Biochemist: The target is the adenylate kinase isoenzyme 6 homolog from Alveolata.

Its sequence is: MRNRPNILVTGTPGVGKTTFCRQLAQETGMEHVNVGQLIKDERLFTEWDDEKNCSIFDEDLVVNKLEDIVCDGNKIVDFHSCDFMPDEWFDFVYVLRADTAVLYDRLEKRHYKEDKIRENVECEIFRVLLDEAIEAFGEDKVKELQSNNFSDLTDNVSTVTTSVKLWSPA

The starting minibinder is: QSVDIRDVFWSFFKHAIRFYRANGTRGIREYMLSLASEYKEKLSEEDREVFERQVEELIREYESLKNQ

Backbone model:
Amino acid sequence: MRNRPNILVTGTPGVGKTTFCRQLAQETGMEHVNVGQLIKDERLFTEWDDEKNCSIFDEDLVVNKLEDIVCDGNKIVDFHSCDFMPDEWFDFVYVLRADTAVLYDRLEKRHYKEDKIRENVECEIFRVLLDEAIEAFGEDKVKELQSNNFSDLTDNVSTVTTSVKLWSPA
Amino acid sequence: QSVDIRDVFWSFFKHAIRFYRANGTRGIREYMLSLASEYKEKLSEEDREVFERQVEELIREYESLKNQ
């Protein structure tokens, strides 16, 4: 039984998960776990595609690594894929959302190719990550957070910090 | 003859964002409904209802931006 909560933060690539998680970690004293970086650093993939410079991550390897990390609590887990993660790992699940025009502009400024921009924007338009989180964790556990600007970031950090302070072990 | 609803919606989306960049939210509902009326003719009857729902959701998104 953990004495501190675990938080999952998910959402379409580009909605601002990593920025939010960094600031939340600073405010709460919790540890930010960037799963994308963890996969790269710990080589948690079955295959590396040299032509595309990307990996197809191995869900079993990721679960095995994260289980050891999250068992102590006090973790903010940041990743864009969540359907393979056990429900019991997390006390809070947040799905960051962005208006599709905001997301389009962010990805365009990052100089993504049009196909990549379309893939991510369509993912957000059709609520793929929100639906995935609800199916995995249940509608009651999942909360949506708007992530369109700095004011949203500030409000979100404040809201989640308050929830963490009120949390106690079952 | 019908085409893929996702390709039609993406084309619609690109025109909508171009209008928004030029004009902001002023007149965006009227513009987007007019454009959607033209685009939905490319779709099967079944897909038109889904498309119209997606269009209304996008319109609401743009309208909420003026309340930032």
């Amino acid at each position: 039984m953990r004495n501190r909560p675990n938080i999952l933060v998910t959402g379409t690539p580009g909605v601002g998960k990593t920025t939010f998680c960094r600031q939340l970690a600073q405010e709460t004293g919790m540890e930010h776990v960037n799963v994308g970086q963890l996969i790269k650093d710990e080589r948690l993939f079955t295959e590396w595609d040299d032509e595309k410079n990307c990996s197809i991550f191995d869900e079993d390897l990721v679960v095995n690594k994260l289980e050891d990390i999250v068992c102590d609590g006090n973790k903010i887990v940041d990743f864009h894929s969540c359907d393979f993660m056990p429900d019991e790992w997390f006390d809070f699940v947040y799905v960051l959302r962005a208006d599709t025009a905001v997301l389009y502009d962010r990805l365009e400024k990052r100089h993504y190719k049009e196909d990549k921009i379309r893939e991510n924007v369509e993912c957000e338009i059709f609520r793929v990550l929100l639906d995935e989180a609800i199916e995995a964790f249940g509608e009651d556990k999942v909360k949506e957070l708007q992530s369109n600007n700095f004011s949203d970031l500030t409000d979100n950090v404040s809201t989640v910090t308050t929830s963490v302070k009120l949390w106690s072990p079952a | 003859q019908s085409v893929d609803i996702r390709d039609v919606f993406w084309s619609f989306f690109k025109h909508a964002i171009r209008f928004y960049r030029a004009n902001g939210t002023r007149g965006i509902r009227e513009y987007m409904l007019s454009l959607a009326s033209e685009y939905k003719e490319k779709l099967s009857e079944e897909d038109r209802e889904v498309f119209e729902r997606q269009v209304e959701e996008l319109i609401r998104e743009y309208e909420s931006l003026k309340n930032q």

Structural biologist: Every structure and binding outcome here is predicted by computation, and none is measured.

Biochemist: The first round makes two changes in the binder, R6L in helix 1 and E61D in helix 3. What happens?

Structural biologist: Computed binding goes down, so the starting design remains the incumbent, the best so far. L6 keeps the arginine's contact with the target's F126 and adds a backbone hydrogen bond to its R118. D61 stays beside the target's D99 but loses glutamate's hydrogen bonds to T100 and the A101 backbone. Aspartate may be too short to reach them, though the effects of the two changes can't be separated.

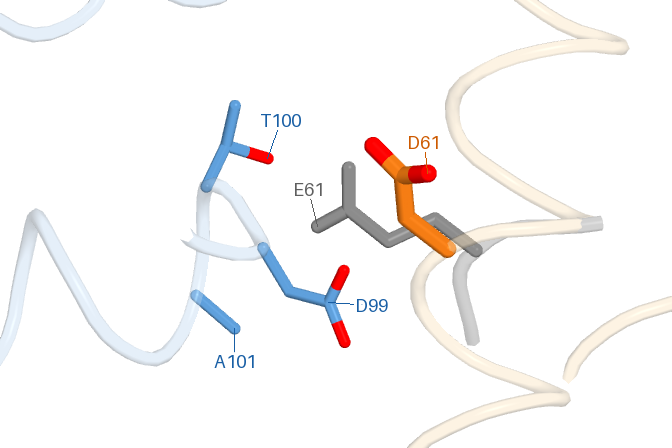
E61D, with the old side chain in gray, the new one in orange, and target residues D99, T100 and A101 in blue. Here and below, any dashes link polar atoms that lie close in one sampled model; the text follows the consensus of the predictions, so the two can differ.

Biochemist: What about Q54H, in helix 3?

Structural biologist: It raises computed binding and gives us a new incumbent. Both glutamine and histidine lie against the target's F126. A flat imidazole may suit that aromatic ring better than a flexible amide does, but no new contact accounts for the gain.

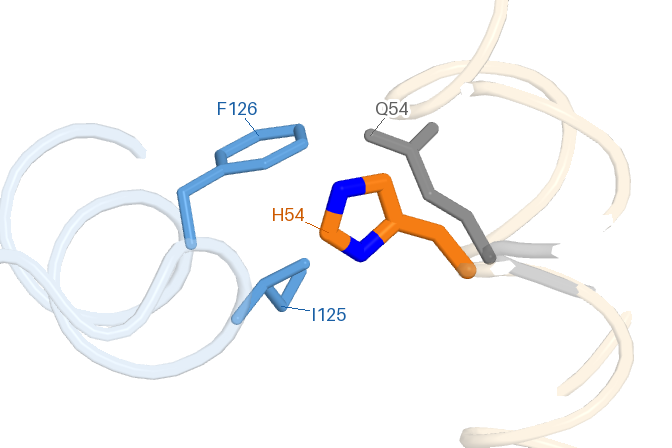
Q54H beside target residues I125 and F126.

Biochemist: With H54 carried forward, how does K14L fare in helix 1?

Structural biologist: Computed binding goes up, and L14 is kept. Lysine rests against the target's Y104 and forms a salt bridge with its E114, while leucine retains only the Y104 contact. I infer that the bridge is worth little, perhaps because water competes for both charges, and that a nonpolar side chain with a strong helical preference serves better.

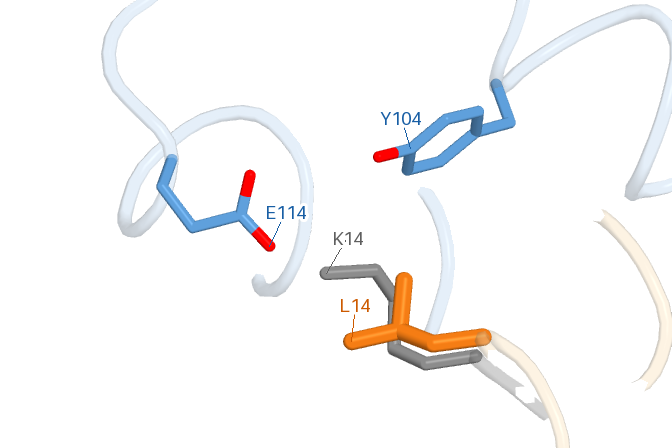
K14L with target residues Y104 and E114.

Biochemist: And E61Q?

Structural biologist: That lowers computed binding, so glutamate stays. Glutamine removes the like-charge pairing with the target's D99 and still hydrogen-bonds to its T100, but it loses the bond to the A101 backbone and the close packing against T100. Those two residues begin a target helix, where exposed backbone NH groups welcome a carboxylate. That attraction probably outweighs the repulsion from D99.

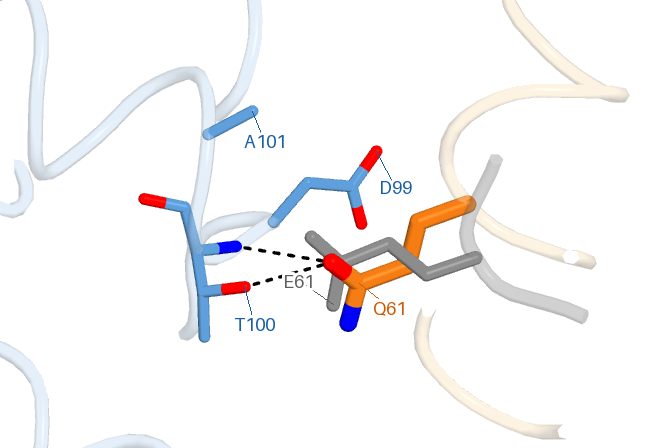
E61Q near target residues D99, T100 and A101.

Biochemist: What does E61R do at the same position?

Structural biologist: Computed binding falls sharply, and the incumbent stands. Arginine forms a salt bridge with the target's D99 and a hydrogen bond with its Q146, but it approaches the target's positive R97 and gives up every bond to T100 and A101. Matching one neighboring charge seems a poor trade for capping that helix.

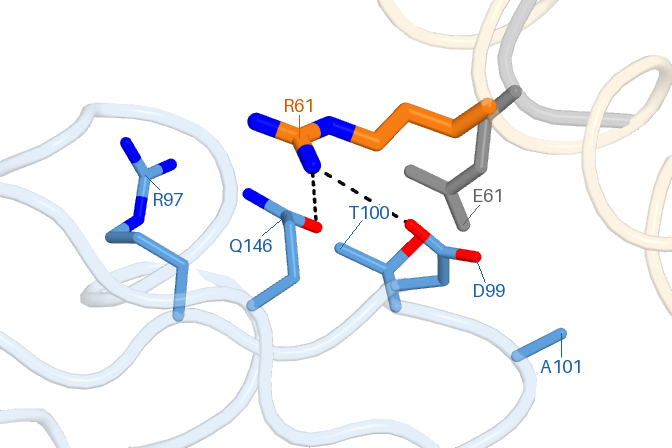
E61R among target residues R97, D99, T100, A101 and Q146.

Biochemist: How does H54F compare with the incumbent?

Structural biologist: It brings computed binding down, so H54 remains. Phenylalanine settles on the target's I125 instead of F126. The binder's F9 picks up F126, while its F13 loses I125 and its E61 no longer packs against T100. The larger ring appears to disturb how its neighbors fit.

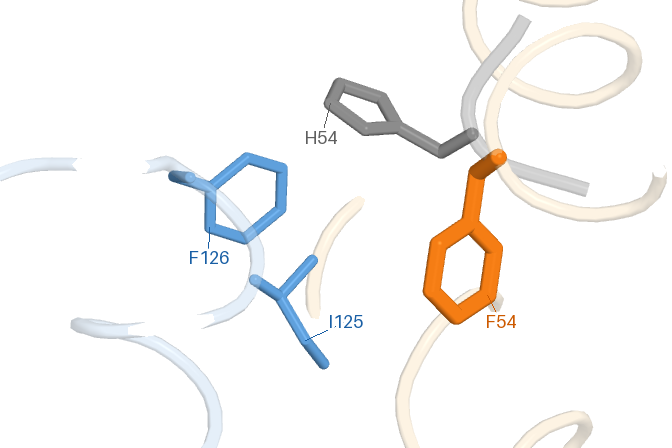
H54F with target residues I125 and F126.

Biochemist: One helical turn along, what comes of E57W?

Structural biologist: Computed binding drops, and the change is discarded. E57 forms a salt bridge with R127 in a target loop. Tryptophan exchanges that for contact with the target's T100 and I125, and the binder's R6 comes away from F126. The new packing apparently fails to repay those losses.

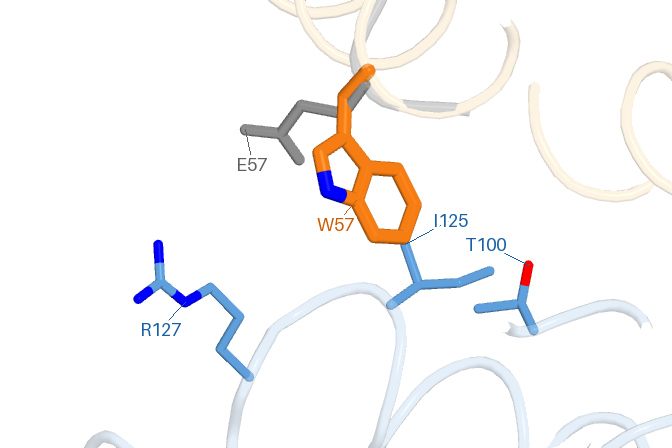
E57W with target residues T100, I125 and R127.

Biochemist: And next door, L58Y?

Structural biologist: Computed binding goes down a long way, so leucine stays. L58 only grazes the target's T100, whereas tyrosine reaches its I125. The binder's F9 shifts from I125 to F126, and its H54 loses F126. The likely problem is crowding, with a bulky ring intruding on a patch that is already covered.

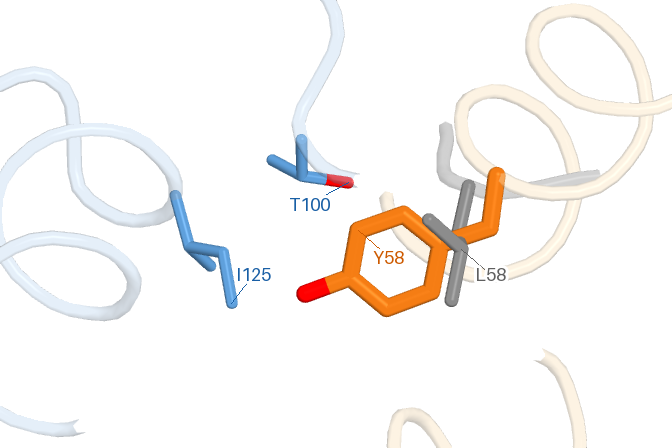
L58Y near target residues T100 and I125.

Biochemist: This round pairs F13W in helix 1 with S64R in helix 3. What is the result?

Structural biologist: Computed binding rises, and both changes enter the incumbent. W13 keeps phenylalanine's contacts with the target's T100, Y104, V121 and I125 and adds a hydrogen bond to T100, which an indole NH makes possible. S64 hardly reaches the target's D99, while R64 forms a salt bridge with it. Elsewhere in the binder, R21 takes over Y104 contact from L14 and I17, and R6 loses a backbone hydrogen bond to the target's R118. Either change, or both, could be behind the gain.

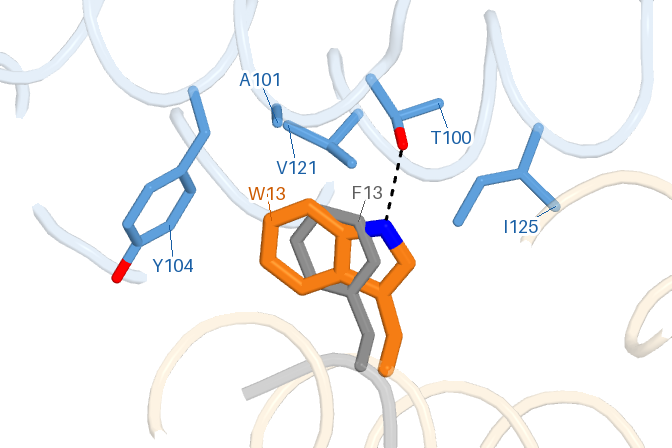
F13W among target residues T100, A101, Y104, V121 and I125.

Biochemist: From that design, what does W13V give?

Structural biologist: Lower computed binding, so W13 is retained. Of tryptophan's target partners, valine reaches only I125, and the T100 hydrogen bond disappears. The binder's L14 and I17 return to Y104, and its R6 regains the R118 bond. However, R6 leaves F126, and both I17 and E61 lose their contacts with the target's A101. Valine seems too small to span this surface.

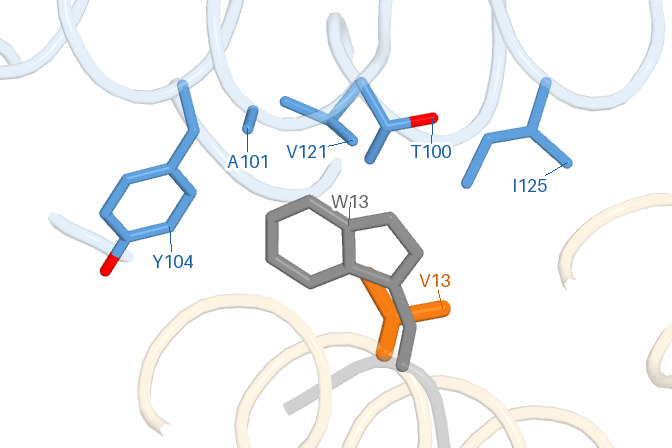
W13V with target residues T100, A101, Y104, V121 and I125.

Biochemist: How about H54I?

Structural biologist: Computed binding declines, and histidine keeps its place. Isoleucine still touches the target's F126, but the binder's E61 loses its bond to the A101 backbone. Glutamine, histidine and isoleucine all reach F126, so that contact alone doesn't explain the preference. Given the phenylalanine result too, a compact, polar ring may simply fit best.

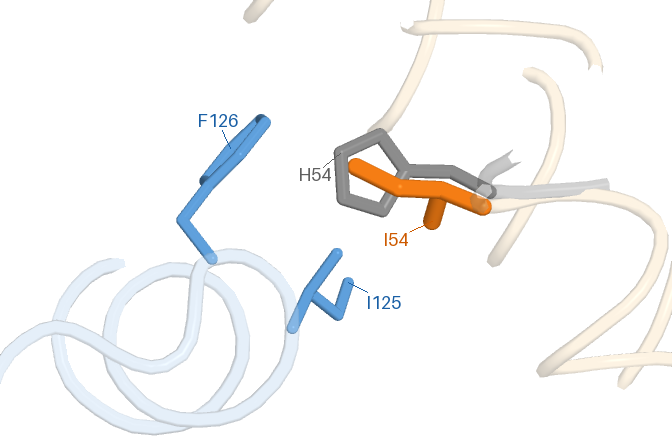
H54I beside target residues I125 and F126.

Biochemist: What happens with V50E, earlier in helix 3?

Structural biologist: Computed binding is about the same, and the incumbent is unchanged. Neither valine nor glutamate makes lasting contact with the target, which probably explains why the added charge matters so little.

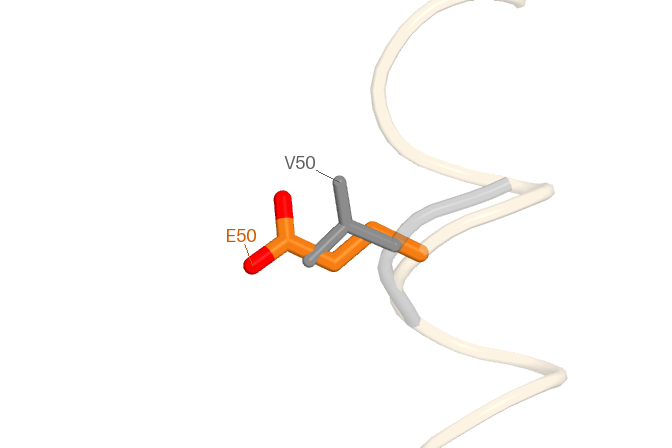
V50E, with no target residue close enough to be drawn.

Biochemist: And R53A, in the same helix?

Structural biologist: Computed binding holds roughly steady, and the change isn't adopted. Arginine has no consistent target partner here, nor does alanine, so trimming the side chain seems to take nothing from the interface.

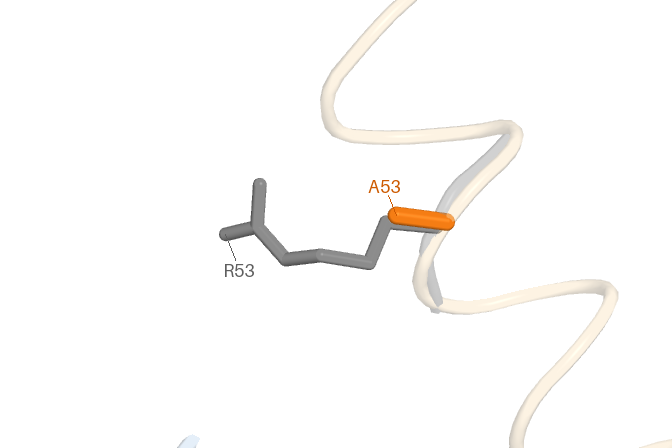
R53A, with no target residue near enough to appear.

Biochemist: What about D7G in helix 1 together with R64P?

Structural biologist: The pair sends computed binding down steeply, and neither is kept. Two salt bridges vanish, from D7 to the target's R118 and from R64 to its D99. Glycine only brushes R118, proline has no stable partner, and the binder's E61 loses its A101 bond. Both new residues also tend to destabilize helices, so shape may suffer along with charge pairing. I can't say which change costs more.

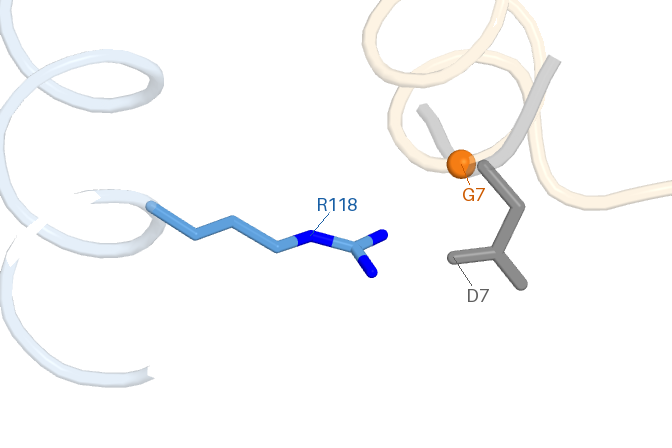
D7G with target residue R118.

Biochemist: How do W13V and V50E behave in combination?

Structural biologist: Computed binding goes down, leaving the incumbent in place. V13 again holds only the target's I125, and E50 has no regular partner. The binder's L14 and I17 gain contact with Y104 and its Y20 with A101, but its E61 loses the A101 backbone bond. Since W13V alone lowers computed binding and V50E alone is neutral, losing tryptophan is the likely cause.

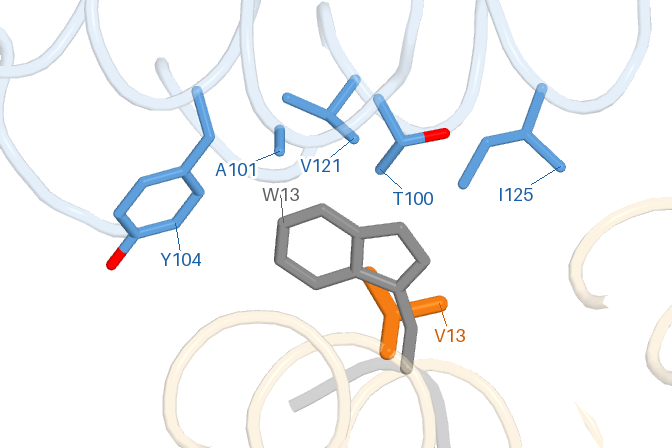
W13V among target residues T100, A101, Y104, V121 and I125.

Biochemist: And E61R, now that the binder carries W13 and R64?

Structural biologist: Computed binding drops heavily, so E61 stays. Glutamate hydrogen-bonds to the target's T100 and A101, but the arginine variant can't be placed on the target reliably, so I can't describe its contacts. The outcome agrees with the earlier round in which arginine abandons those bonds.

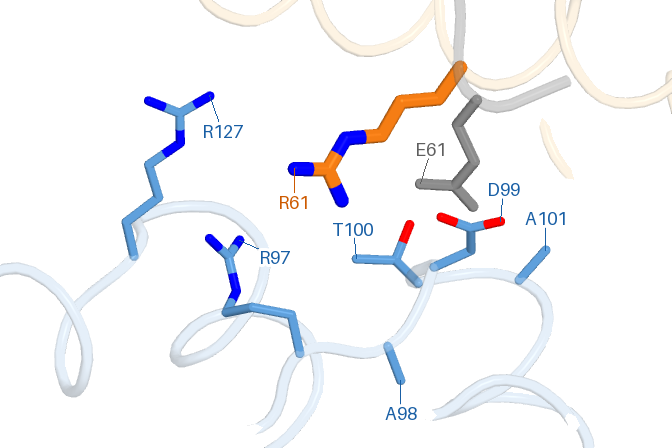
E61R with target residues R97, A98, D99, T100, A101 and R127.

Biochemist: Which design is best overall?

Structural biologist: The one carrying Q54H, K14L, F13W and S64R. Its computed binding is far above that of the starting design, and its interface is predicted with confidence.

Its sequence is: QSVDIRDVFWSFWLHAIRFYRANGTRGIREYMLSLASEYKEKLSEEDREVFERHVEELIREYERLKNQ

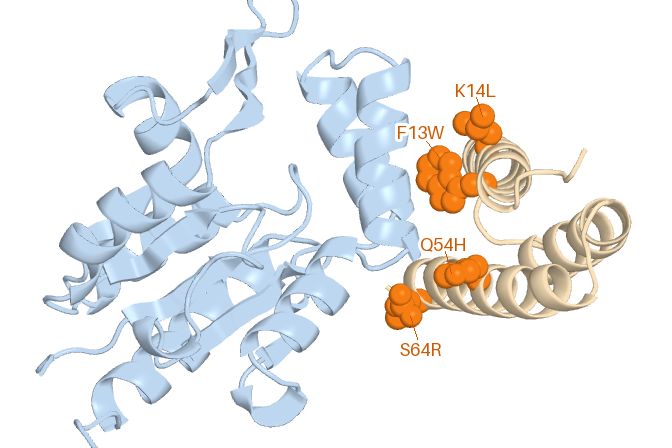
The whole final complex, with the target in pale blue, the binder in pale orange, and side chains that differ from the start as orange spheres.

Biochemist: So what does this target want from a binder?

Structural biologist: The predictions favor an aromatic center on helix 1. The binder's F9 covers the target's I125, W10 lies against its R118, V121 and E122, and a large ring at position 13 spans its T100, Y104, V121 and I125. The binder's I17 and Y62 meet the target's A101, while R6 and H54 meet its F126. Histidine is the best residue tried at 54, and leucine is preferred to lysine at 14.

They also favor glutamate at binder position 61, where it has the length and charge to cap the target helix at T100 and A101. Around the center, the best design pairs opposite charges: D7 with the target's R118, R21 with its D105 and E108, E57 with its R127, and R64 with its D99. Of those binder residues, only E57 is tested alone.

The predictions argue against replacing E61, shrinking position 13, or putting bulky aromatics at 54, 57 or 58. Glycine at 7 combined with proline at 64 is also strongly disfavored. Positions 50 and 53 sit outside the modelled interface and tolerate the changes tried.